# Substitutions in a nanobody against a bacterial poly-beta-hydroxybutyrate polymerase N-terminal domain-containing protein

Target sequence: MEETGRTDVHSREAWTNWYLAWTSWQIASEGMPEYEVFKRARSPYETLSAREDRPETNGQHSWADLARADTEFQRAWRDWQRASGGMPEFSSYLLALDQWERVAPREPVETGSASD

Starting nanobody, numbered sequentially along its chain: QVQLVESGGGSVQAGGSLRLSCAASGTTFYTFVFGWFRQAPGKEREGVAALNKFTGFRYYADSVKGRFTVSLDNAKNTVYLQMNSLKPEDTALYYCAAAVSSRGDKLDPSSYNYWGQGTQVTVSA

Predicted complex (target, then binder):
């Protein structure tokens, strides 16, 4: 690759590798109880998160339901990652994500406090 | 490489609603996270809401939880911010942003690579 243009090619390759690793980890996780819980928790979270209700008494109950669904979905995400320890597909996902993050086009970043 | 154009800003009375849109174009397949930020005069830009398009997680500042909803229409490459129960302190210039990484605080401006020009939201008492 030419020196000045190779960043775009490396970025596209790293992104493709990450996306394939993300997909492979999901496929390899089929049948795992933790992945099944993650999939089941996602639907109510997304349904409640898509609501654009006006602020009324029903809206108050809707926000409490969303907070509960959010908590359950976040826990399911963490549990699936934890249960994936030792899976080659999860190790490959983490490596591919790290490789993408090193080459992704972006502005310089400050230290953050939250992550996926 | 990614261009973001906000729309939907305007003036409303307290208790009202607005829906902001952010049309993304360019190499949008590289984007991981979309975020909404706001900046009032004399204040620092602050994170309002964000969405990771792969995991589906949404992130909200404490000040807007339960009132604002972020969403994405993948087919249109358009990010929305539904703002309900608006308060005068929500008055600000609202920016759409996109990040190419899931690393860092999703509500921290330094985590984001691409920015829109902003749309004004004004909430009267």
């Amino acid at each position: 690759m030419e020196e000045t243009g190779r960043t775009d090619v490396h970025s596209r390759e790293a992104w493709t590798n990450w996306y394939l690793a993300w997909t492979s980890w999901q496929i390899a996780s089929e049948g795992m109880p933790e992945y099944e819980v993650f999939k089941r928790a996602r639907s109510p979270y997304e349904t409640l998160s898509a609501r654009e209700d006006r602020p009324e008494t029903n809206g108050q109950h809707s926000w409490a339901d969303l907070a509960r669904a959010d908590t359950e979905f976040q826990r399911a995400w963490r549990d699936w990652q934890r249960a994936s320890g030792g899976m080659p597909e999860f190790s490959s996902y983490l490596l591919a994500l790290d490789q993408w993050e090193r080459v992704a086009p972006r502005e310089p970043v400050e230290t953050g406090s939250a992550s996926d | 490489q990614v261009q973001l154009v906000e729309s939907g800003g305007g003036s409303v009375q307290a208790g009202g609603s607005l829906r902001l849109s952010c049309a993304a174009s360019g190499t949008t397949f590289y984007t991981f996270v979309f975020g909404w930020f706001r900046q009032a005069p004399g204040k620092e830009r602050e994170g309002v809401a964000a969405l990771n398009k792969f995991t589906g997680f949404r992130y909200y500042a404490d000040s807007v939880k339960g009132r604002f909803t972020v969403s994405l229409d993948n087919a249109k490459n358009t990010v929305y911010l539904q703002m309900n129960s608006l308060k005068p302190e929500d008055t600000a210039l609202y920016y759409c942003a996109a990040a190419v990484s899931s690393r860092g605080d999703k509500l921290d401006p330094s985590s984001y690579n691409y920015w829109g020009q902003g749309t004004q939201v004004t909430v009267s008492a």

Nothing was measured in a laboratory; all structures and outcomes were computed predictions.

1. Under Y30L in CDR1 and V100L in CDR3, predicted affinity moved downward. Binder Tyr30 had lain against target Ser11, Arg12, Trp15, Trp100 and Pro105, while binder Val100 touched target Ala104. The mutant could not be placed reliably, leaving the cause unclear, and the starting design remained the current lead.

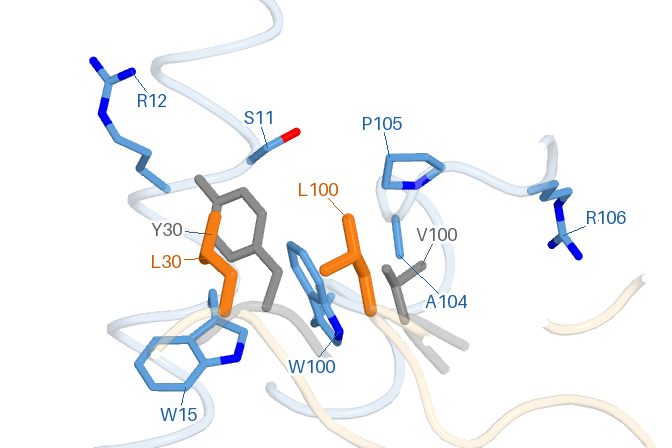
Y30L and V100L near target Arg12, Trp15, Trp100 and Ala104, with old side chains gray, new ones orange and target residues blue. These views use one predicted model apiece and draw its polar contacts as dashes; the text goes by what most predictions agree on, which may be fewer bonds.

2. With R103Q in CDR3, the binder was predicted to fall far short of the current lead. Binder Arg103 had formed salt bridges with target Asp98 and Glu101. No dependable structure emerged, but neutral glutamine cannot form such bridges, which suggested that this acidic patch needed a positive partner.

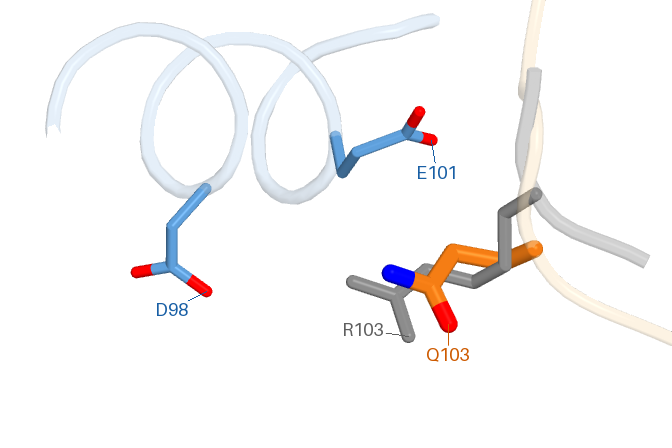
R103Q beside target Asp98 and Glu101.

3. For F29D in CDR1, the prediction was better binding. Binder Phe29 had rested on target Arg12 and made a backbone hydrogen bond to Trp15, whereas Asp29 only grazed Trp15. These sparser contacts did not explain the gain, although a negative charge may have suited the surroundings of Arg12. The mutant became the current lead.

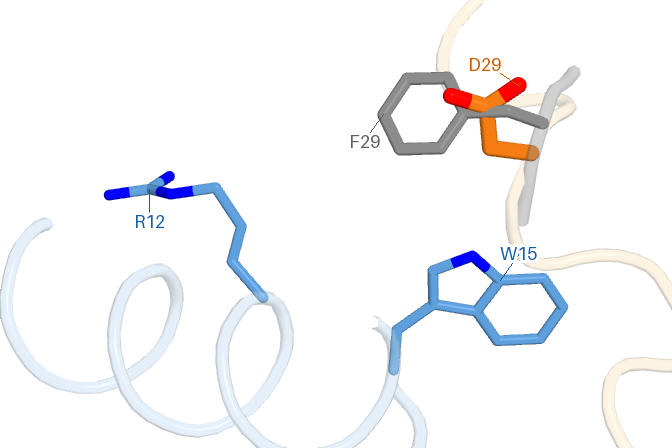
F29D beside target Arg12 and Trp15.

4. Under D29L, at the same position, modelled affinity declined. Leucine made fuller contact with target Trp15 than aspartate had, yet Asp29 was retained. With both phenylalanine and leucine ranking below it, polarity or charge appeared to matter more here than hydrophobic contact.

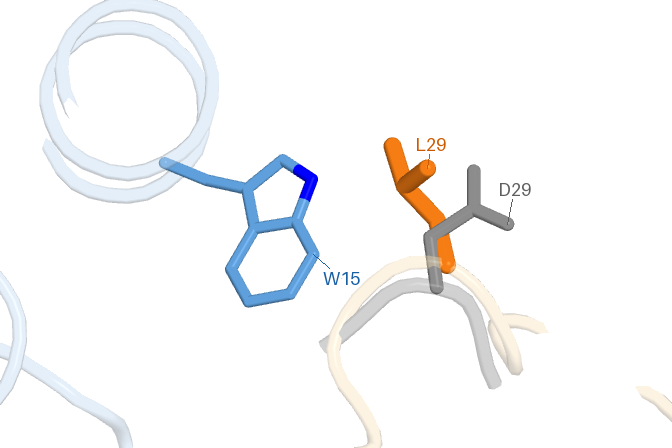
D29L beside target Trp15.

5. With Y30T in CDR1 and S102E in CDR3, the binder was expected to underperform the current lead. Thr30 still touched target Trp15 and Trp100 but no longer reached Arg12. Glu102 met target Leu97 and kept a backbone hydrogen bond to Glu101, but lost the one made by the serine side chain. Placing an acid beside Glu101 may also have been costly, though the substitutions were not separated. Neither was kept.

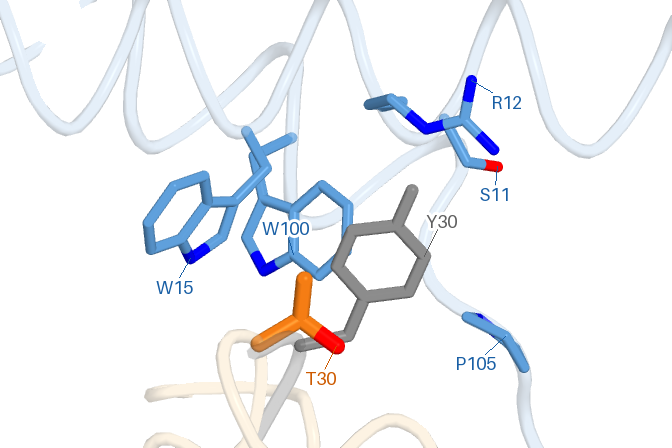
Y30T near target Arg12, Trp15 and Trp100.

6. For F54I and F57E, both in CDR2, the prediction was far worse binding. Binder Phe54 had nestled among target Trp15, Trp18, Tyr19 and Trp22, and binder Phe57 against target Phe73, Gln74 and Trp77. The mutant had no credible docked arrangement and was discarded. Shrinking one side chain and charging the other plausibly disrupted these largely aromatic helical patches.

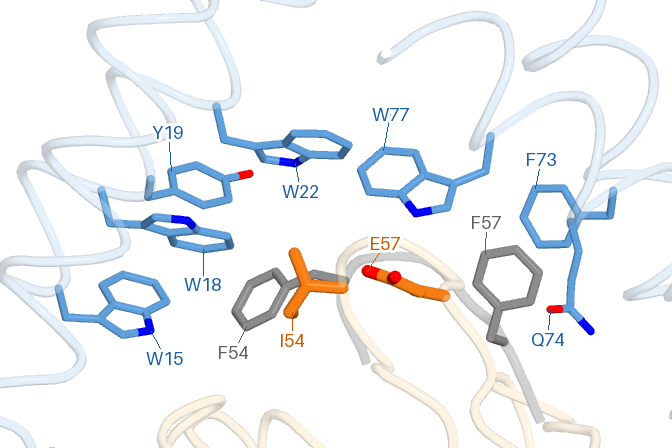
F54I and F57E among target Trp15, Trp18, Tyr19, Trp22, Phe73 and Trp77.

7. Under F57Y in CDR2 and Y114M in CDR3, computed affinity dropped. Tyr57 kept target Gln74 and Trp77 but lost Phe73, while position 114 exchanged contact with target Glu107 for Val109. The binder shifted, breaking the salt bridge from its framework Arg19 to target Glu52 and the backbone hydrogen bond from its Thr55 to target Arg42. The added hydroxyl may have fitted poorly, but either substitution could have caused the movement, and both were dropped.

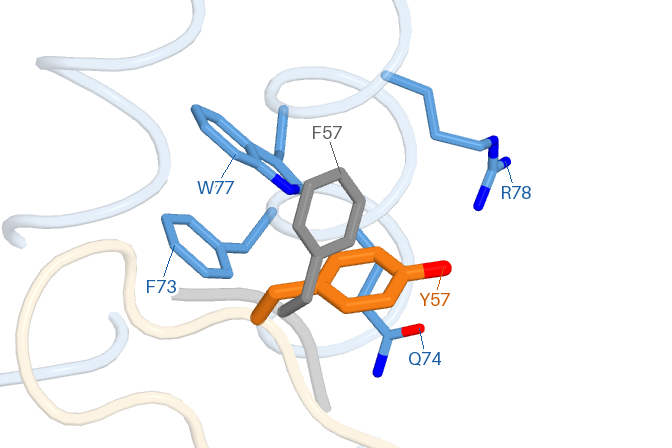
F57Y near target Phe73, Gln74 and Trp77, with the old binder superimposed on the new pose.

8. With V100R in CDR3, the binder was predicted to outbind the current lead. Arginine preserved valine's backbone hydrogen bond to target Trp100 and its contact with Ala104. It also lay against Trp100 and formed hydrogen bonds to target Ser11 and the Ala104 backbone. A long nonpolar stem ending in hydrogen-bond donors seemed well matched to this mixed surface, and the mutant became the current lead.

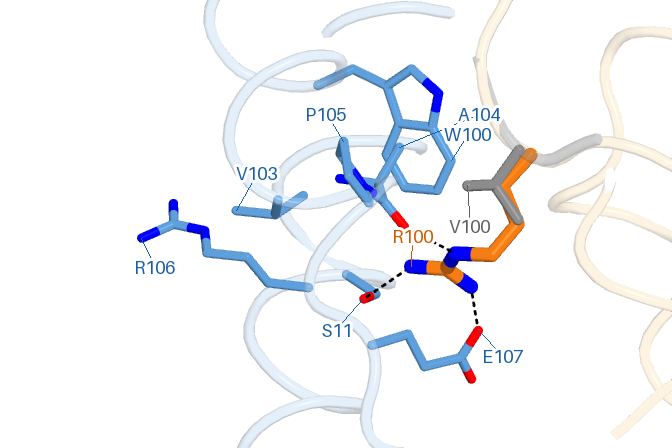
V100R near target Ser11, Trp100 and Ala104.

9. For F54Y in CDR2, the prediction was far worse binding. Tyrosine stayed against target Trp15, Trp18 and Tyr19 but lost Trp22 and the backbone hydrogen bond to Arg42. The binder moved, and its Asp29 and Tyr30 lost contacts with target Trp15 and Arg12, respectively. The hydroxyl found no hydrogen-bond partner on the target, which may have made it hard to accommodate in this setting. Phe54 was retained.

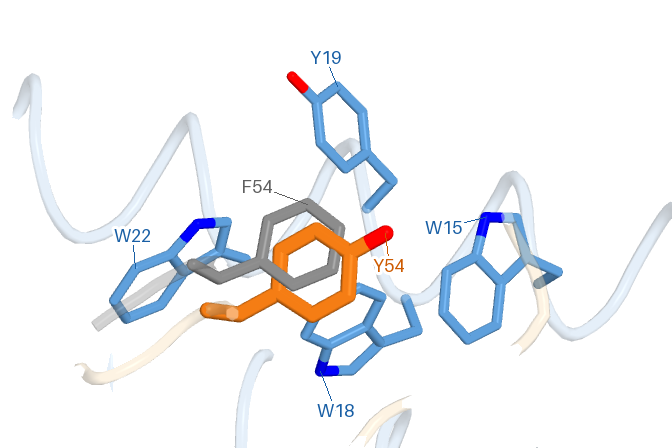
F54Y among target Trp15, Trp18, Tyr19 and Trp22.

10. Under Y30R in CDR1 and F57V in CDR2, predicted affinity fell steeply. Binder Tyr30 had been hydrogen-bonded to target Arg12, whereas Arg30 brought a second positive charge close to it. The smaller Val57 held target Phe73 and Trp77 but lost Gln74, and the binder shifted. Repulsion and reduced packing may both have contributed, and the current lead stood.

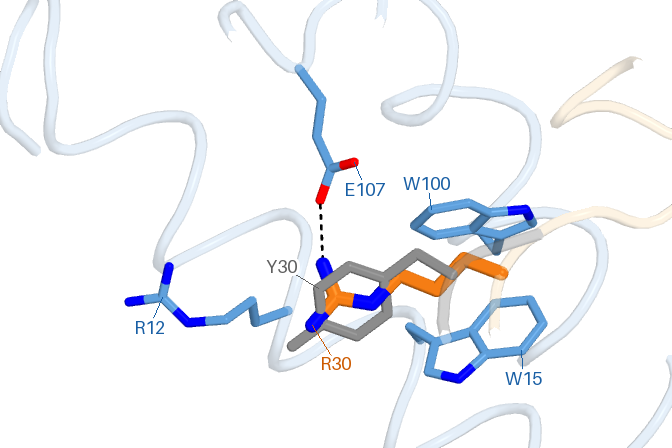
Y30R near target Arg12, Trp15 and Trp100.

11. With F57L in CDR2 and S102F in CDR3, the binder was expected to surpass the current lead. Leu57 retained target Phe73, Gln74 and Trp77, so these contacts did not require a ring. Phe102 gave up serine's side-chain hydrogen bond to target Glu101 but reached the hydrophobic Trp18 and Leu97. Neighboring binder Arg58 gained a backbone hydrogen bond to target Gln74, although binder Tyr30, Phe32 and Phe54 lost some packing. The added nonpolar contact at 102 may have helped, but credit belonged to the pair, which entered the current lead.

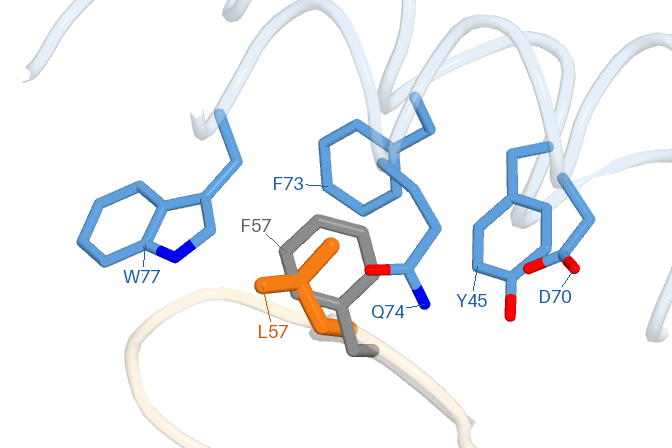
F57L beside target Phe73, Gln74 and Trp77.

12. For the reversions L57F and R100V, the prediction was far worse binding. Phe57 touched the same target residues as leucine, though binder Arg58 lost its bond to target Gln74. Valine surrendered arginine's hydrogen bonds to target Ser11 and Ala104, its packing against Trp100, and a salt bridge to Glu107 seen in the current lead. This agreed with the benefit of V100R alone, although L57F may have shared the cost. Neither reversion was kept.

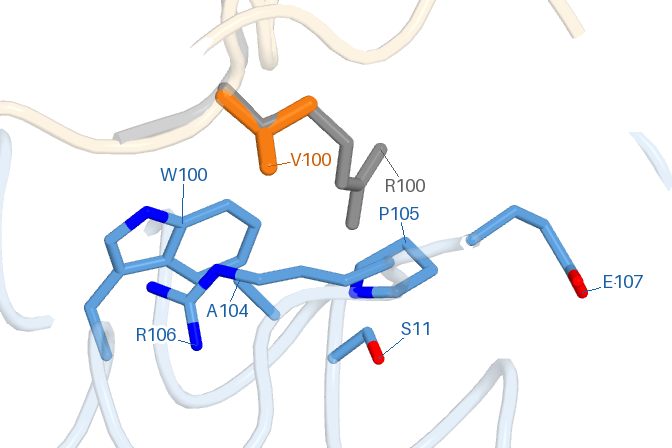
R100V near target Ser11, Trp100, Ala104 and Glu107.

13. Under F54N in CDR2 and R100F in CDR3, modelled affinity moved sharply downward. Asn54 kept the backbone hydrogen bond to target Arg42 but lost all packing with Trp18, Tyr19 and Trp22. Phe100 lay against target Trp100 and Pro105 but could not reproduce arginine's polar links to Ser11, Ala104 and Glu107. Each site apparently received the chemistry better suited to the other, and the mutant was set aside.

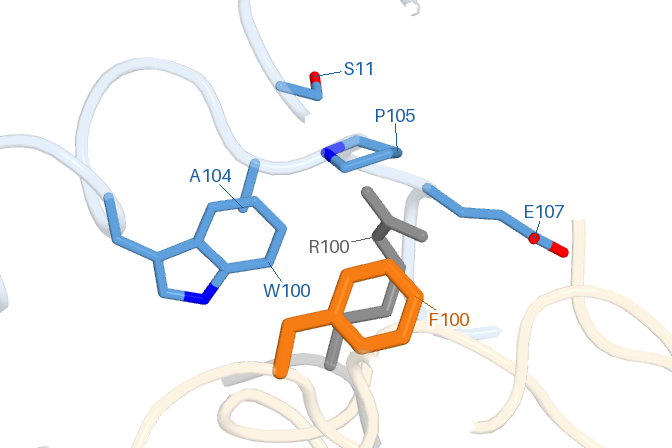
R100F near target Ser11, Trp100, Pro105 and Glu107.

14. With R103S and Y114I, both in CDR3, the binder was predicted to trail the current lead. Ser103 kept a backbone hydrogen bond to target Glu101 but lost the salt bridge to Asp98 and packing with Leu97 and Glu101. Ile114 made no lasting contact, where tyrosine had only brushed target Glu107. The binder shifted, and its Arg100 lost several contacts. Removal of Arg103 was the likelier cause, given the R103Q result, and neither substitution was retained.

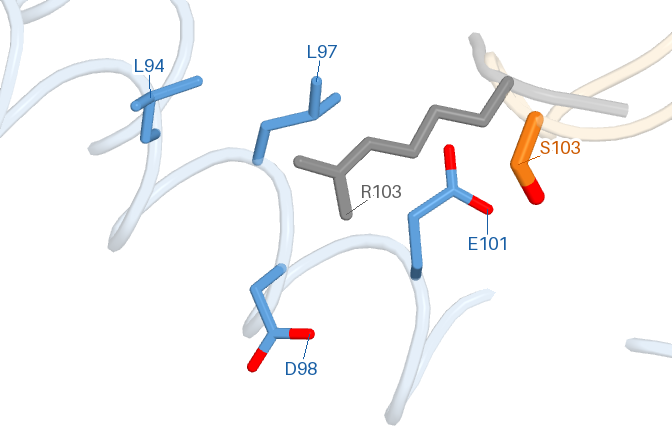
R103S near target Leu97, Asp98 and Glu101.

15. For S101L and F102R in CDR3, the prediction was far worse binding. Leu101 could not replace serine's hydrogen bond to target Glu101. Arg102 abandoned target Trp18 and Leu97 and scarcely met Glu101, despite their opposite charges. The binder moved, and its Arg100 lost hydrogen bonds to target Ser11 and Ala104. The loop seemed to need its polar and nonpolar side chains in particular places, and the current lead was unchanged.

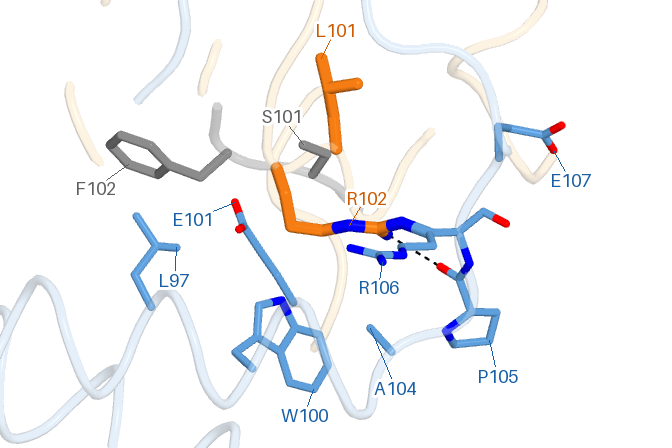
S101L and F102R near target Leu97, Trp100 and Glu101.

16. Under Y30W and F32R in CDR1, computed affinity dropped greatly. Trp30 reached target Ser11, Arg12 and Trp100 but left Trp15, tyrosine's only partner in the current lead. Arg32 kept target Trp15 and Trp100 but lost Trp18, and binder Arg100 lost its bond to target Ser11. Bulk at 30 or a charge among the tryptophans could have been responsible, and both substitutions were discarded.

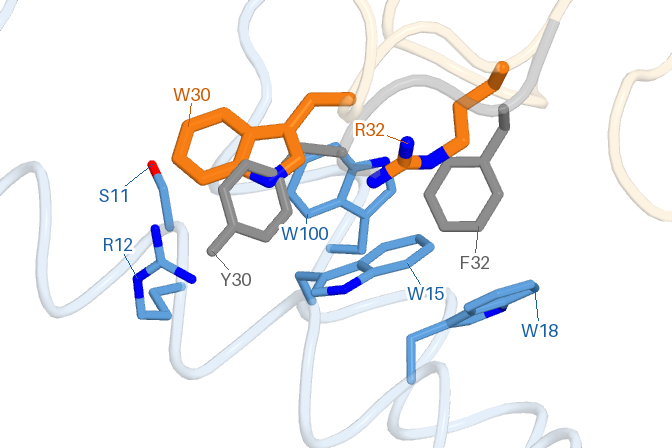
Y30W and F32R near target Ser11, Arg12, Trp15, Trp18 and Trp100.

17. With Y30M in CDR1 and F54Y in CDR2, the binder was predicted to outbind the current lead. Met30 kept target Trp15 and added Ser11, Arg12 and Trp100, while binder Asp29 gained a salt bridge to Arg12. Tyr54 again lost target Trp22, but this time it formed a hydrogen bond with Trp15 and preserved the backbone bond to Arg42. Flexible methionine, or the substitutions adopted at 57 and 102 since mutant 9, may have allowed tyrosine to settle differently. The individual contributions were unresolved, and both substitutions were kept.

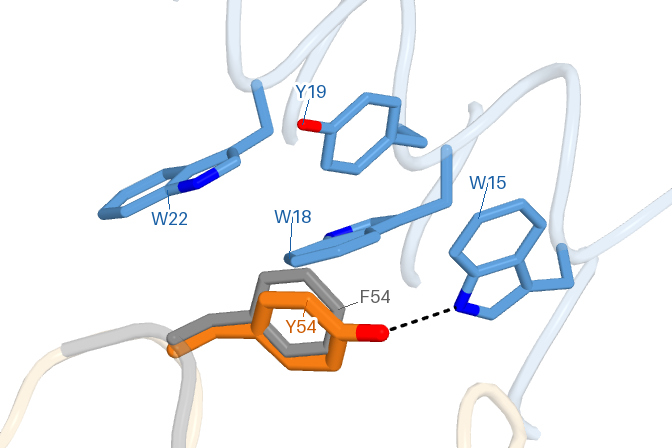
F54Y beside target Trp15, Trp18, Tyr19 and Trp22.

Mutant 17 was the best design overall. It carried F29D, Y30M, F54Y, F57L, V100R and S102F, had a confidently modelled interface, and was predicted to bind far better than the starting nanobody.

Final sequence: QVQLVESGGGSVQAGGSLRLSCAASGTTDMTFVFGWFRQAPGKEREGVAALNKYTGLRYYADSVKGRFTVSLDNAKNTVYLQMNSLKPEDTALYYCAAARSFRGDKLDPSSYNYWGQGTQVTVSA

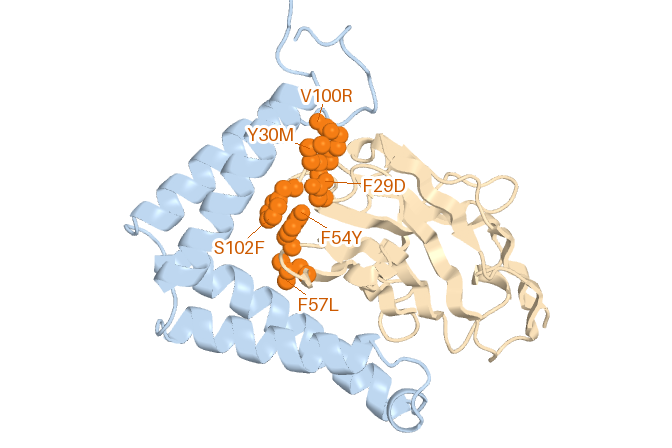
The final complex, with the target pale blue, the binder pale orange and side chains that differ from the start as orange spheres.

The predictions favored a binder that covered the target's aromatic helical surface with hydrophobic side chains. Binder Phe32 and an aromatic residue at 54 engaged the cluster around target Trp15 and Trp18. Leu57 met target Phe73 and Trp77, Phe102 met Trp18, Trp77 and Leu97, and Met30 spanned Arg12, Trp15 and Trp100. Support for these choices came mostly from paired substitutions, and tyrosine at 54 was favored only in the later background, where it hydrogen-bonded to Trp15.

Around this core, the predictions favored specific polar partners. Single substitutions supported binder Asp29 near target Arg12, Arg100 reaching target Ser11 and Ala104, and Arg103 facing target Asp98 and Glu101. Binder Ser101 supplied a further hydrogen bond to Glu101. The changes to avoid were phenylalanine or leucine at 29 and the loss of either of those arginines. On the less direct evidence of double mutants, the predictions also disfavored a positive charge beside target Arg12, removal of the ring at 54, and charged side chains at binder positions 32, 57 and 102.